The target is a PEGA domain-containing protein from Bdellovibrio.

Target sequence: MTWFKNLKELLGLEKPDMCLCMVVSEQEGAEIWVEGQRTNYFTPKLVAIKKDHPVKITVKMIGHESHTAVVKSSHNLTYYYCNLERIPLRLVSNEVYRSAHR

Starting nanobody, numbered sequentially along its chain: EVQLVESGGGLVQPGGSLRLSCAASGFTFSDYYMSWVRQAPGKGLEWVAVIRPKSNSIDYVDSVKGRFTISRDNAKKSLYLQMNSLRAEDTAVYYCARGDFGPGKPGPDAIGVRGQGTLVTVSS

Predicted structure:
Amino acid sequence: MTWFKNLKELLGLEKPDMCLCMVVSEQEGAEIWVEGQRTNYFTPKLVAIKKDHPVKITVKMIGHESHTAVVKSSHNLTYYYCNLERIPLRLVSNEVYRSAHR
Amino acid sequence: EVQLVESGGGLVQPGGSLRLSCAASGFTFSDYYMSWVRQAPGKGLEWVAVIRPKSNSIDYVDSVKGRFTISRDNAKKSLYLQMNSLRAEDTAVYYCARGDFGPGKPGPDAIGVRGQGTLVTVSS
């Protein structure tokens, strides 16, 4: 419950407005993390964010480099689109580990 | 030229049902995310539902989950919204929208191309 965060909100002098952010990726069902926390949401997902406040959103999928954006909007609608890049895969001998950590 | 034409709106009592349709032309329908957005009187646009081009990956705004169902028929270039258990707060103009998601694609207010809308009024 995040509707009352300060004195103005408690007194009804300021109403928080929300924006729906459509989080989409070329990869089906990529994980969505908000402010560094796992959400158990998967793309495509409508994620509610507070208007005019920046929110860090990270999209993750096994075998791909994560993609992060800071989303801020003064409108009722916005979106965050990404196409995740694959991590070069090598065998889990000495060589595969080095490629995955570039 | 790209066209989206919504239909199926009307006046309905609370608890009732409506089925909205959207006929698409002028583009490869099966290549695009499609969505329904709505605008209540005196308010801004709100996402209602989204569906991937060629998969069953779907999402809804929380206020309509369990009541509304988005679907598409790529062969007929048509998008649908089945609305059940309608409430007064669902009163709005409903728009079919093409998602132009991607690098360098226009997306003002996250809405690319949309039709003129169809009015749904839920009133006792």

Every structure and every change in binding described here is a computed prediction rather than a measurement.

## Variant 1: R52Y

R52Y, in the binder's CDR2, gives a large predicted gain over the starting design. Arginine hydrogen-bonds to the backbone of target S25 and E26 and rests against E28 and P44. Tyrosine keeps all of this except the E26 bond, so the contacts alone do not explain the gain; its rigid ring may fit this surface better than a flexible chain. This variant becomes the current lead.

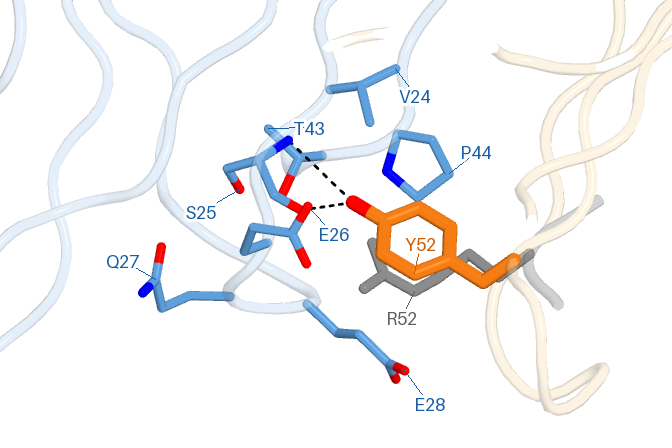
R52Y beside target S25, E26, E28 and P44, with the old side chain gray, the new one orange and target residues blue. Throughout, dashed lines are the polar contacts of just the one model drawn; the discussion ignores those that don't recur across predictions.

## Variant 2: S57V

Swapping S57V into CDR2 brings a large predicted loss. In the current lead, serine hydrogen-bonds to target E28 and lies against P44. Valine is branched and has no hydroxyl to offer the glutamate, which may be why this variant cannot be placed reliably on the target.

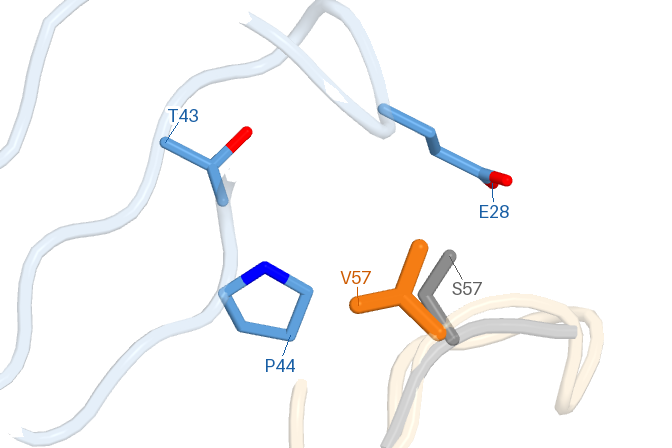
S57V laid onto the earlier design's pose, near target E28, T43 and P44.

## Variant 3: N56K

N56K, also in CDR2, leaves predicted binding essentially unchanged. Asparagine only grazes target E28, and lysine finds no lasting partner despite its complementary charge. Elsewhere, binder A110 picks up contacts with target L77 and T78, with no net benefit. The swap is not kept.

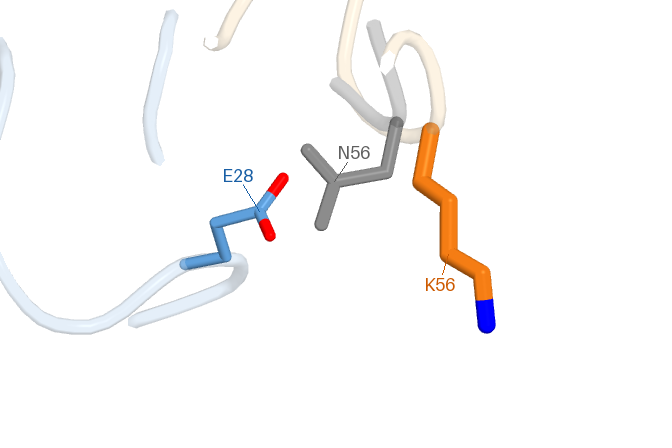
N56K shown with target E28.

## Variant 4: V50T

A large predicted loss follows from V50T in CDR2. Valine sits against the nonpolar side chains of target M22 and P44, while the threonine variant has no dependable modelled position. The two residues are similar in shape, so the likely cost is putting a hydroxyl into a hydrophobic contact.

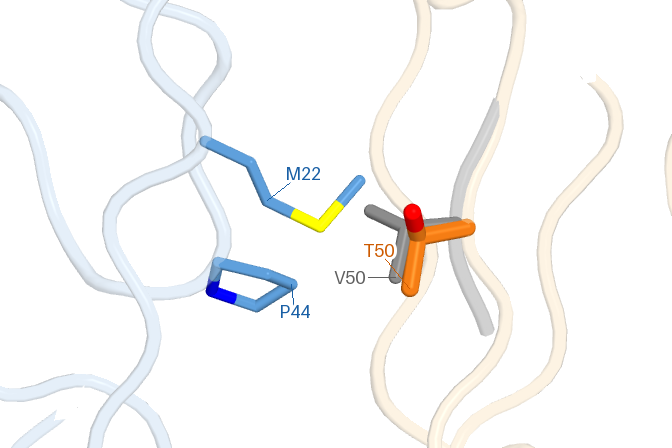
V50T overlaid on the earlier design's pose, with target M22 and P44.

## Variant 5: Y52I

Y52I, in CDR2, produces a large predicted loss. Tyrosine touches target E28 and P44 and hydrogen-bonds to the S25 backbone; with isoleucine, the arrangement of the complex becomes uncertain. A shorter, branched side chain without a polar tip probably cannot span the same site.

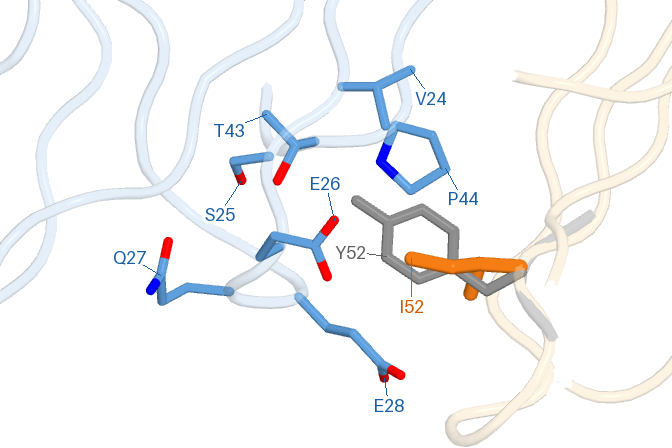
Y52I laid onto the earlier design's pose, near target S25, E28 and P44.

## Variant 6: Y33R

In CDR1, Y33R leads to a large predicted loss. The lead's tyrosine leans on target V24 and hydrogen-bonds to the backbone of S25. Arginine can also donate hydrogen bonds, but no reliable binding mode emerges, perhaps because a charged group is a poor neighbor for valine.

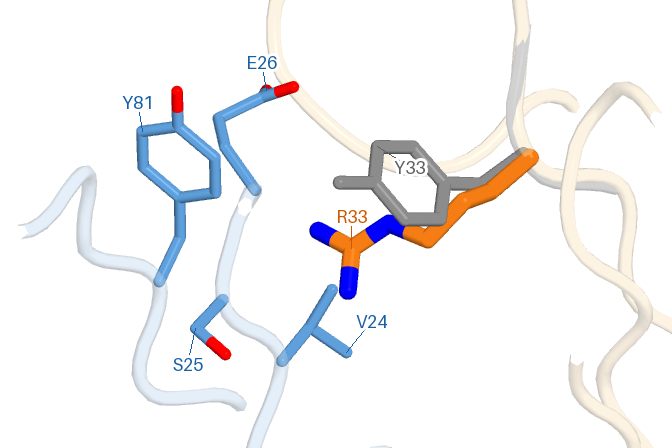
Y33R overlaid on the earlier design's pose, with target V24, S25, E26 and Y81.

## Variant 7: Y33K

With Y33K at the same CDR1 site, the predicted loss is also large. Lysine removes the ring that meets target V24 and the hydroxyl that reaches S25, and the binder's placement is again unresolved. Both results suggest that this spot prefers an aromatic ring to a flexible cation, even with target E26 nearby.

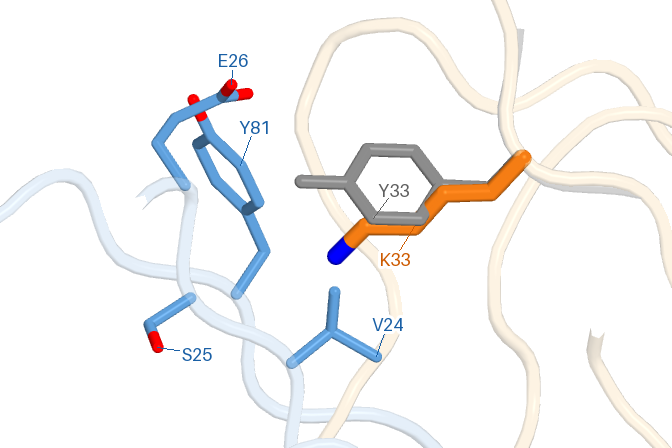
Y33K laid onto the earlier design's pose, beside target V24, S25, E26 and Y81.

## Variant 8: D59V

The CDR2 swap D59V causes a large predicted loss. Aspartate lies against target P44 and K45 and hydrogen-bonds to the L46 backbone. Valine touches target M22, P44 and L46 but cannot form that bond. Binder V50 also loses contact with target P44, and binder V61 with target L20. The new hydrophobic contacts apparently fail to replace a polar anchor.

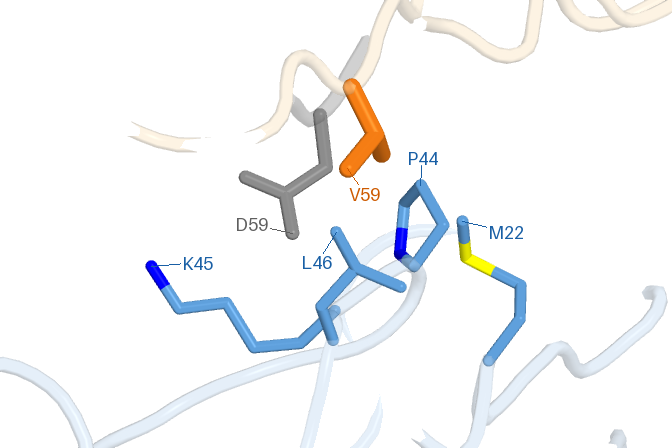
D59V among target M22, P44, K45 and L46.

## Variant 9: S57N

S57N in CDR2 comes out as a large predicted loss. Serine engages target E28 and P44, whereas the asparagine complex is too uncertain for contacts to be assigned. Since asparagine can donate hydrogen bonds, polarity alone seems insufficient; like valine, it may be too bulky here.

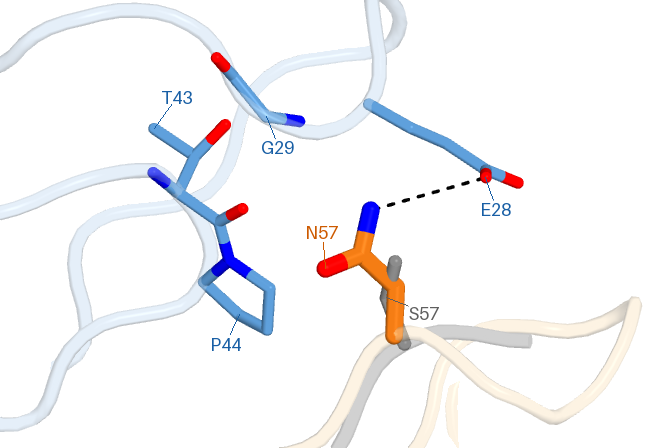
S57N with target E28, G29, T43 and P44.

## Variant 10: D59E

For D59E, which lengthens this CDR2 side chain by one carbon, the prediction is a large loss. Aspartate's fit against target P44, K45 and the L46 backbone gives way to an unsettled complex. The charge is unchanged, so the precise reach of the carboxylate probably matters.

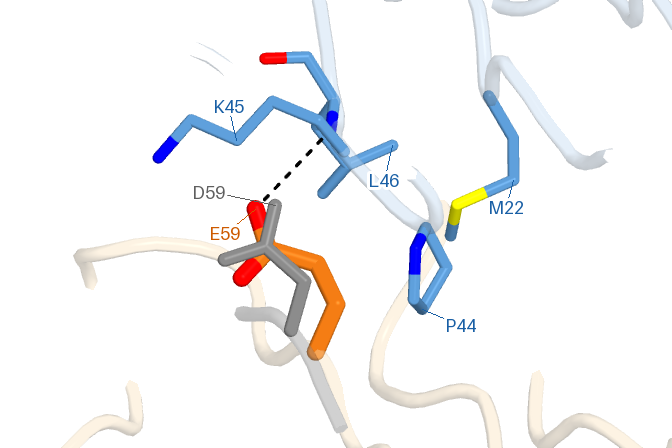
D59E beside target M22, P44, K45 and L46.

## Variant 11: G99L

G99L, in CDR3, yields a predicted gain. Glycine has no consistent contact, while leucine reaches target M22, plausibly burying more of that hydrophobic side chain. Other contacts shift too: binder S57 settles against target E28, and the backbones of binder G102 and G107 hydrogen-bond to target Y79 and T78, respectively. Binder Y33 loses its bond to target S25, and binder I111 leaves target L77. The current lead now carries R52Y+G99L.

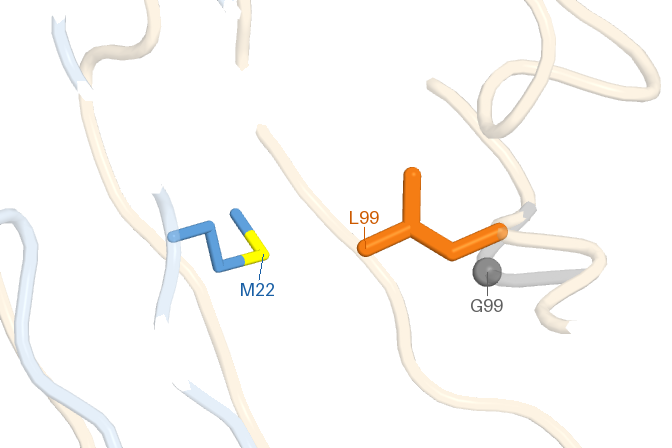
G99L shown with target M22.

## Variant 12: F101M

A predicted loss accompanies F101M in CDR3. Both phenylalanine and methionine contact target M22, V24, Y79 and Y81, so the list of partners does not explain it. A flat, rigid ring may fill this partly aromatic patch better than a flexible chain does.

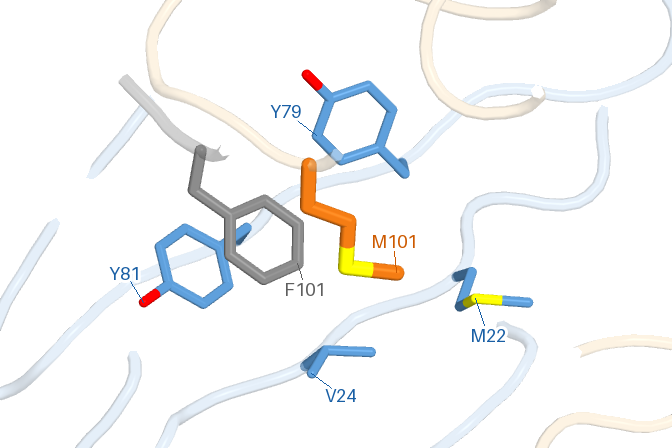
F101M among target M22, V24, Y79 and Y81.

## Variant 13: S57E

Back in CDR2, S57E results in a large predicted loss. Serine nestles against target E28 and P44, hydrogen-bonding to the former, while glutamate leaves the binding mode undetermined. Repulsion from target E28 may contribute, but the losses with neutral valine and asparagine point to a broader need for a small hydroxyl-bearing residue.

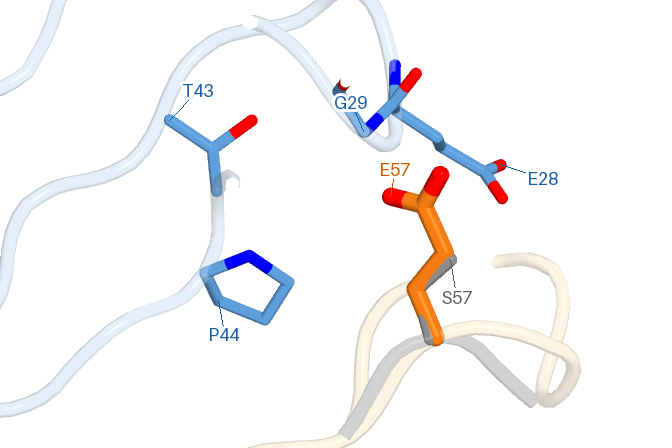
S57E overlaid on the earlier design's pose, near target E28, G29, T43 and P44.

## Variant 14: Y52W

Y52W enlarges this CDR2 ring and incurs a large predicted loss. In the current lead, tyrosine covers target V24, S25, E28 and P44 and bonds to the S25 backbone. Tryptophan merely brushes target S25 and E26. Binder V50 and D59 lose touch with target P44, and binder S57 no longer rests against target E28, although binder D59 gains a salt bridge to target K45. Taken with isoleucine and arginine, this suggests a site suited to tyrosine's particular shape.

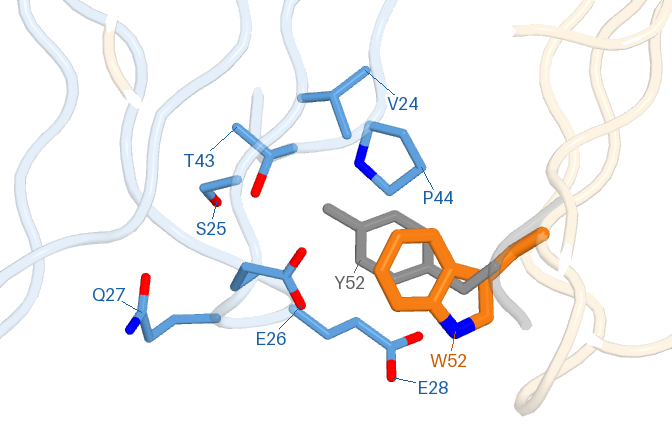
Y52W beside target V24, S25, E26, E28 and P44.

## Variant 15: D59W

D59W in CDR2 carries a large predicted loss. Tryptophan removes the carboxylate that sits by target P44 and K45 and bonds to the L46 backbone, and no trustworthy complex is modelled. Alongside valine and glutamate, it suggests that this position needs a hydrogen-bond acceptor on a short side chain.

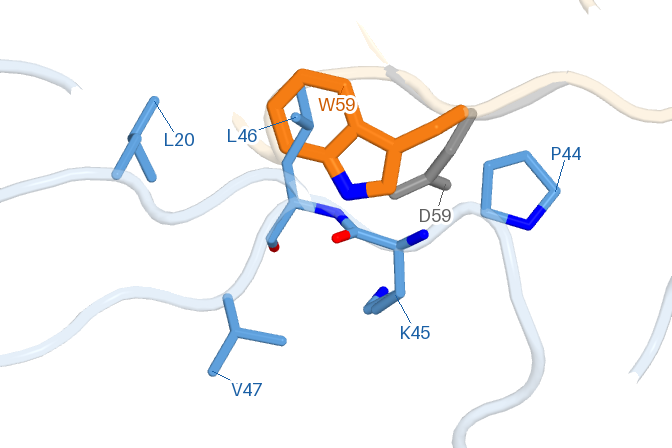
D59W laid onto the earlier design's pose, with target L20, P44, K45 and L46.

## Variant 16: S55K

Introducing S55K into CDR2 gives a large predicted loss. Serine hydrogen-bonds to target E28; lysine lies against that residue without forming a hydrogen bond or salt bridge. Opposite charges need suitable geometry to pair, and lysine may be too long for this gap.

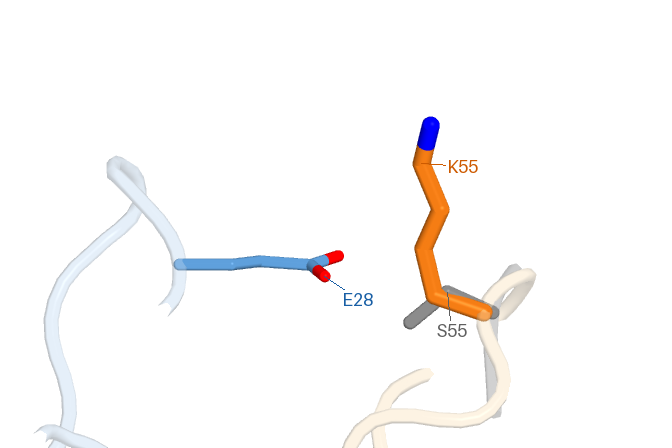
S55K near target E28, with the old binder laid onto the new pose.

## Variant 17: S55R

S55R, at the same CDR2 position, shows a predicted loss. Serine's hydrogen bond to target E28 disappears, and arginine makes no persistent contact in its place. As with lysine, a long cation seems a poor substitute for a short, well-placed hydroxyl, though the contacts do not explain why arginine costs less.

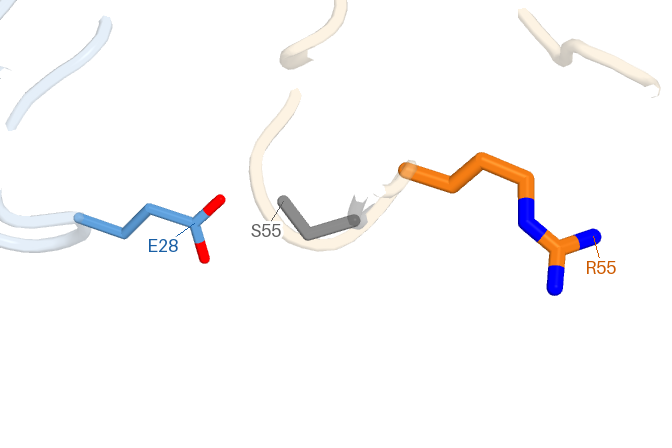
S55R shown with target E28.

## Variant 18: G102P

The CDR3 swap G102P brings a predicted gain and is kept. Glycine's backbone hydrogen-bonds to target Y79, whereas proline only skims Y81. The backbone bond from binder G107 to target T78 also goes, so the contacts do not account for the gain. Proline restricts backbone motion and may hold the loop in a favorable shape.

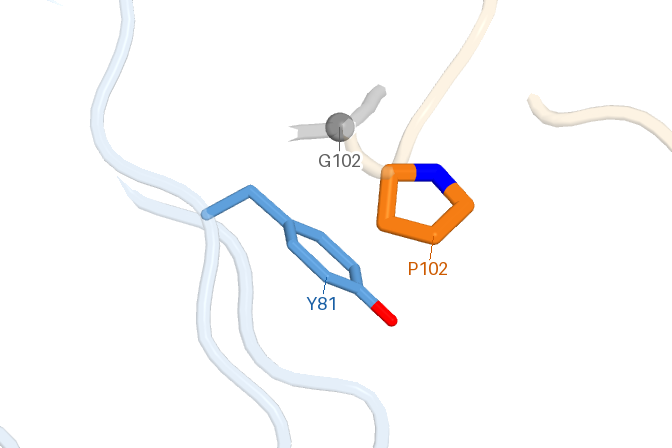
G102P beside target Y81.

## What this target wants

The best design overall is R52Y+G99L+G102P, with a large predicted gain over the start and a confidently modelled interface.

Final sequence: EVQLVESGGGLVQPGGSLRLSCAASGFTFSDYYMSWVRQAPGKGLEWVAVIYPKSNSIDYVDSVKGRFTISRDNAKKSLYLQMNSLRAEDTAVYYCARLDFPPGKPGPDAIGVRGQGTLVTVSS

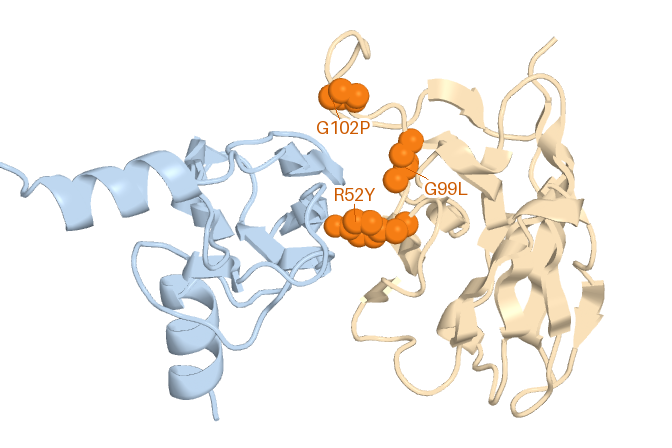
The whole final complex, with the target pale blue, the binder pale orange and the side chains changed by R52Y+G99L+G102P as orange spheres.

The predictions favor hydrophobic and aromatic cover for target M22, V24, P44, Y79 and Y81. On the binder, that means tyrosine at 33 and 52, valine at 50, leucine at 99 and phenylalanine at 101, with proline at 102 possibly shaping CDR3. Binder framework residue W47 also contacts target L20, M22, L46 and L77, though no variant tests it.

For polar contacts, the predictions favor short side chains: binder S55 and S57 for target E28, and binder D59 for the backbone of target L46. They argue against long cations at binder positions 33 and 55, a hydroxyl at 50, isoleucine or tryptophan at 52, and larger residues at 57. Even a swap as conservative as D59E brings a large predicted loss, so side-chain length and shape appear to deserve as much attention as charge.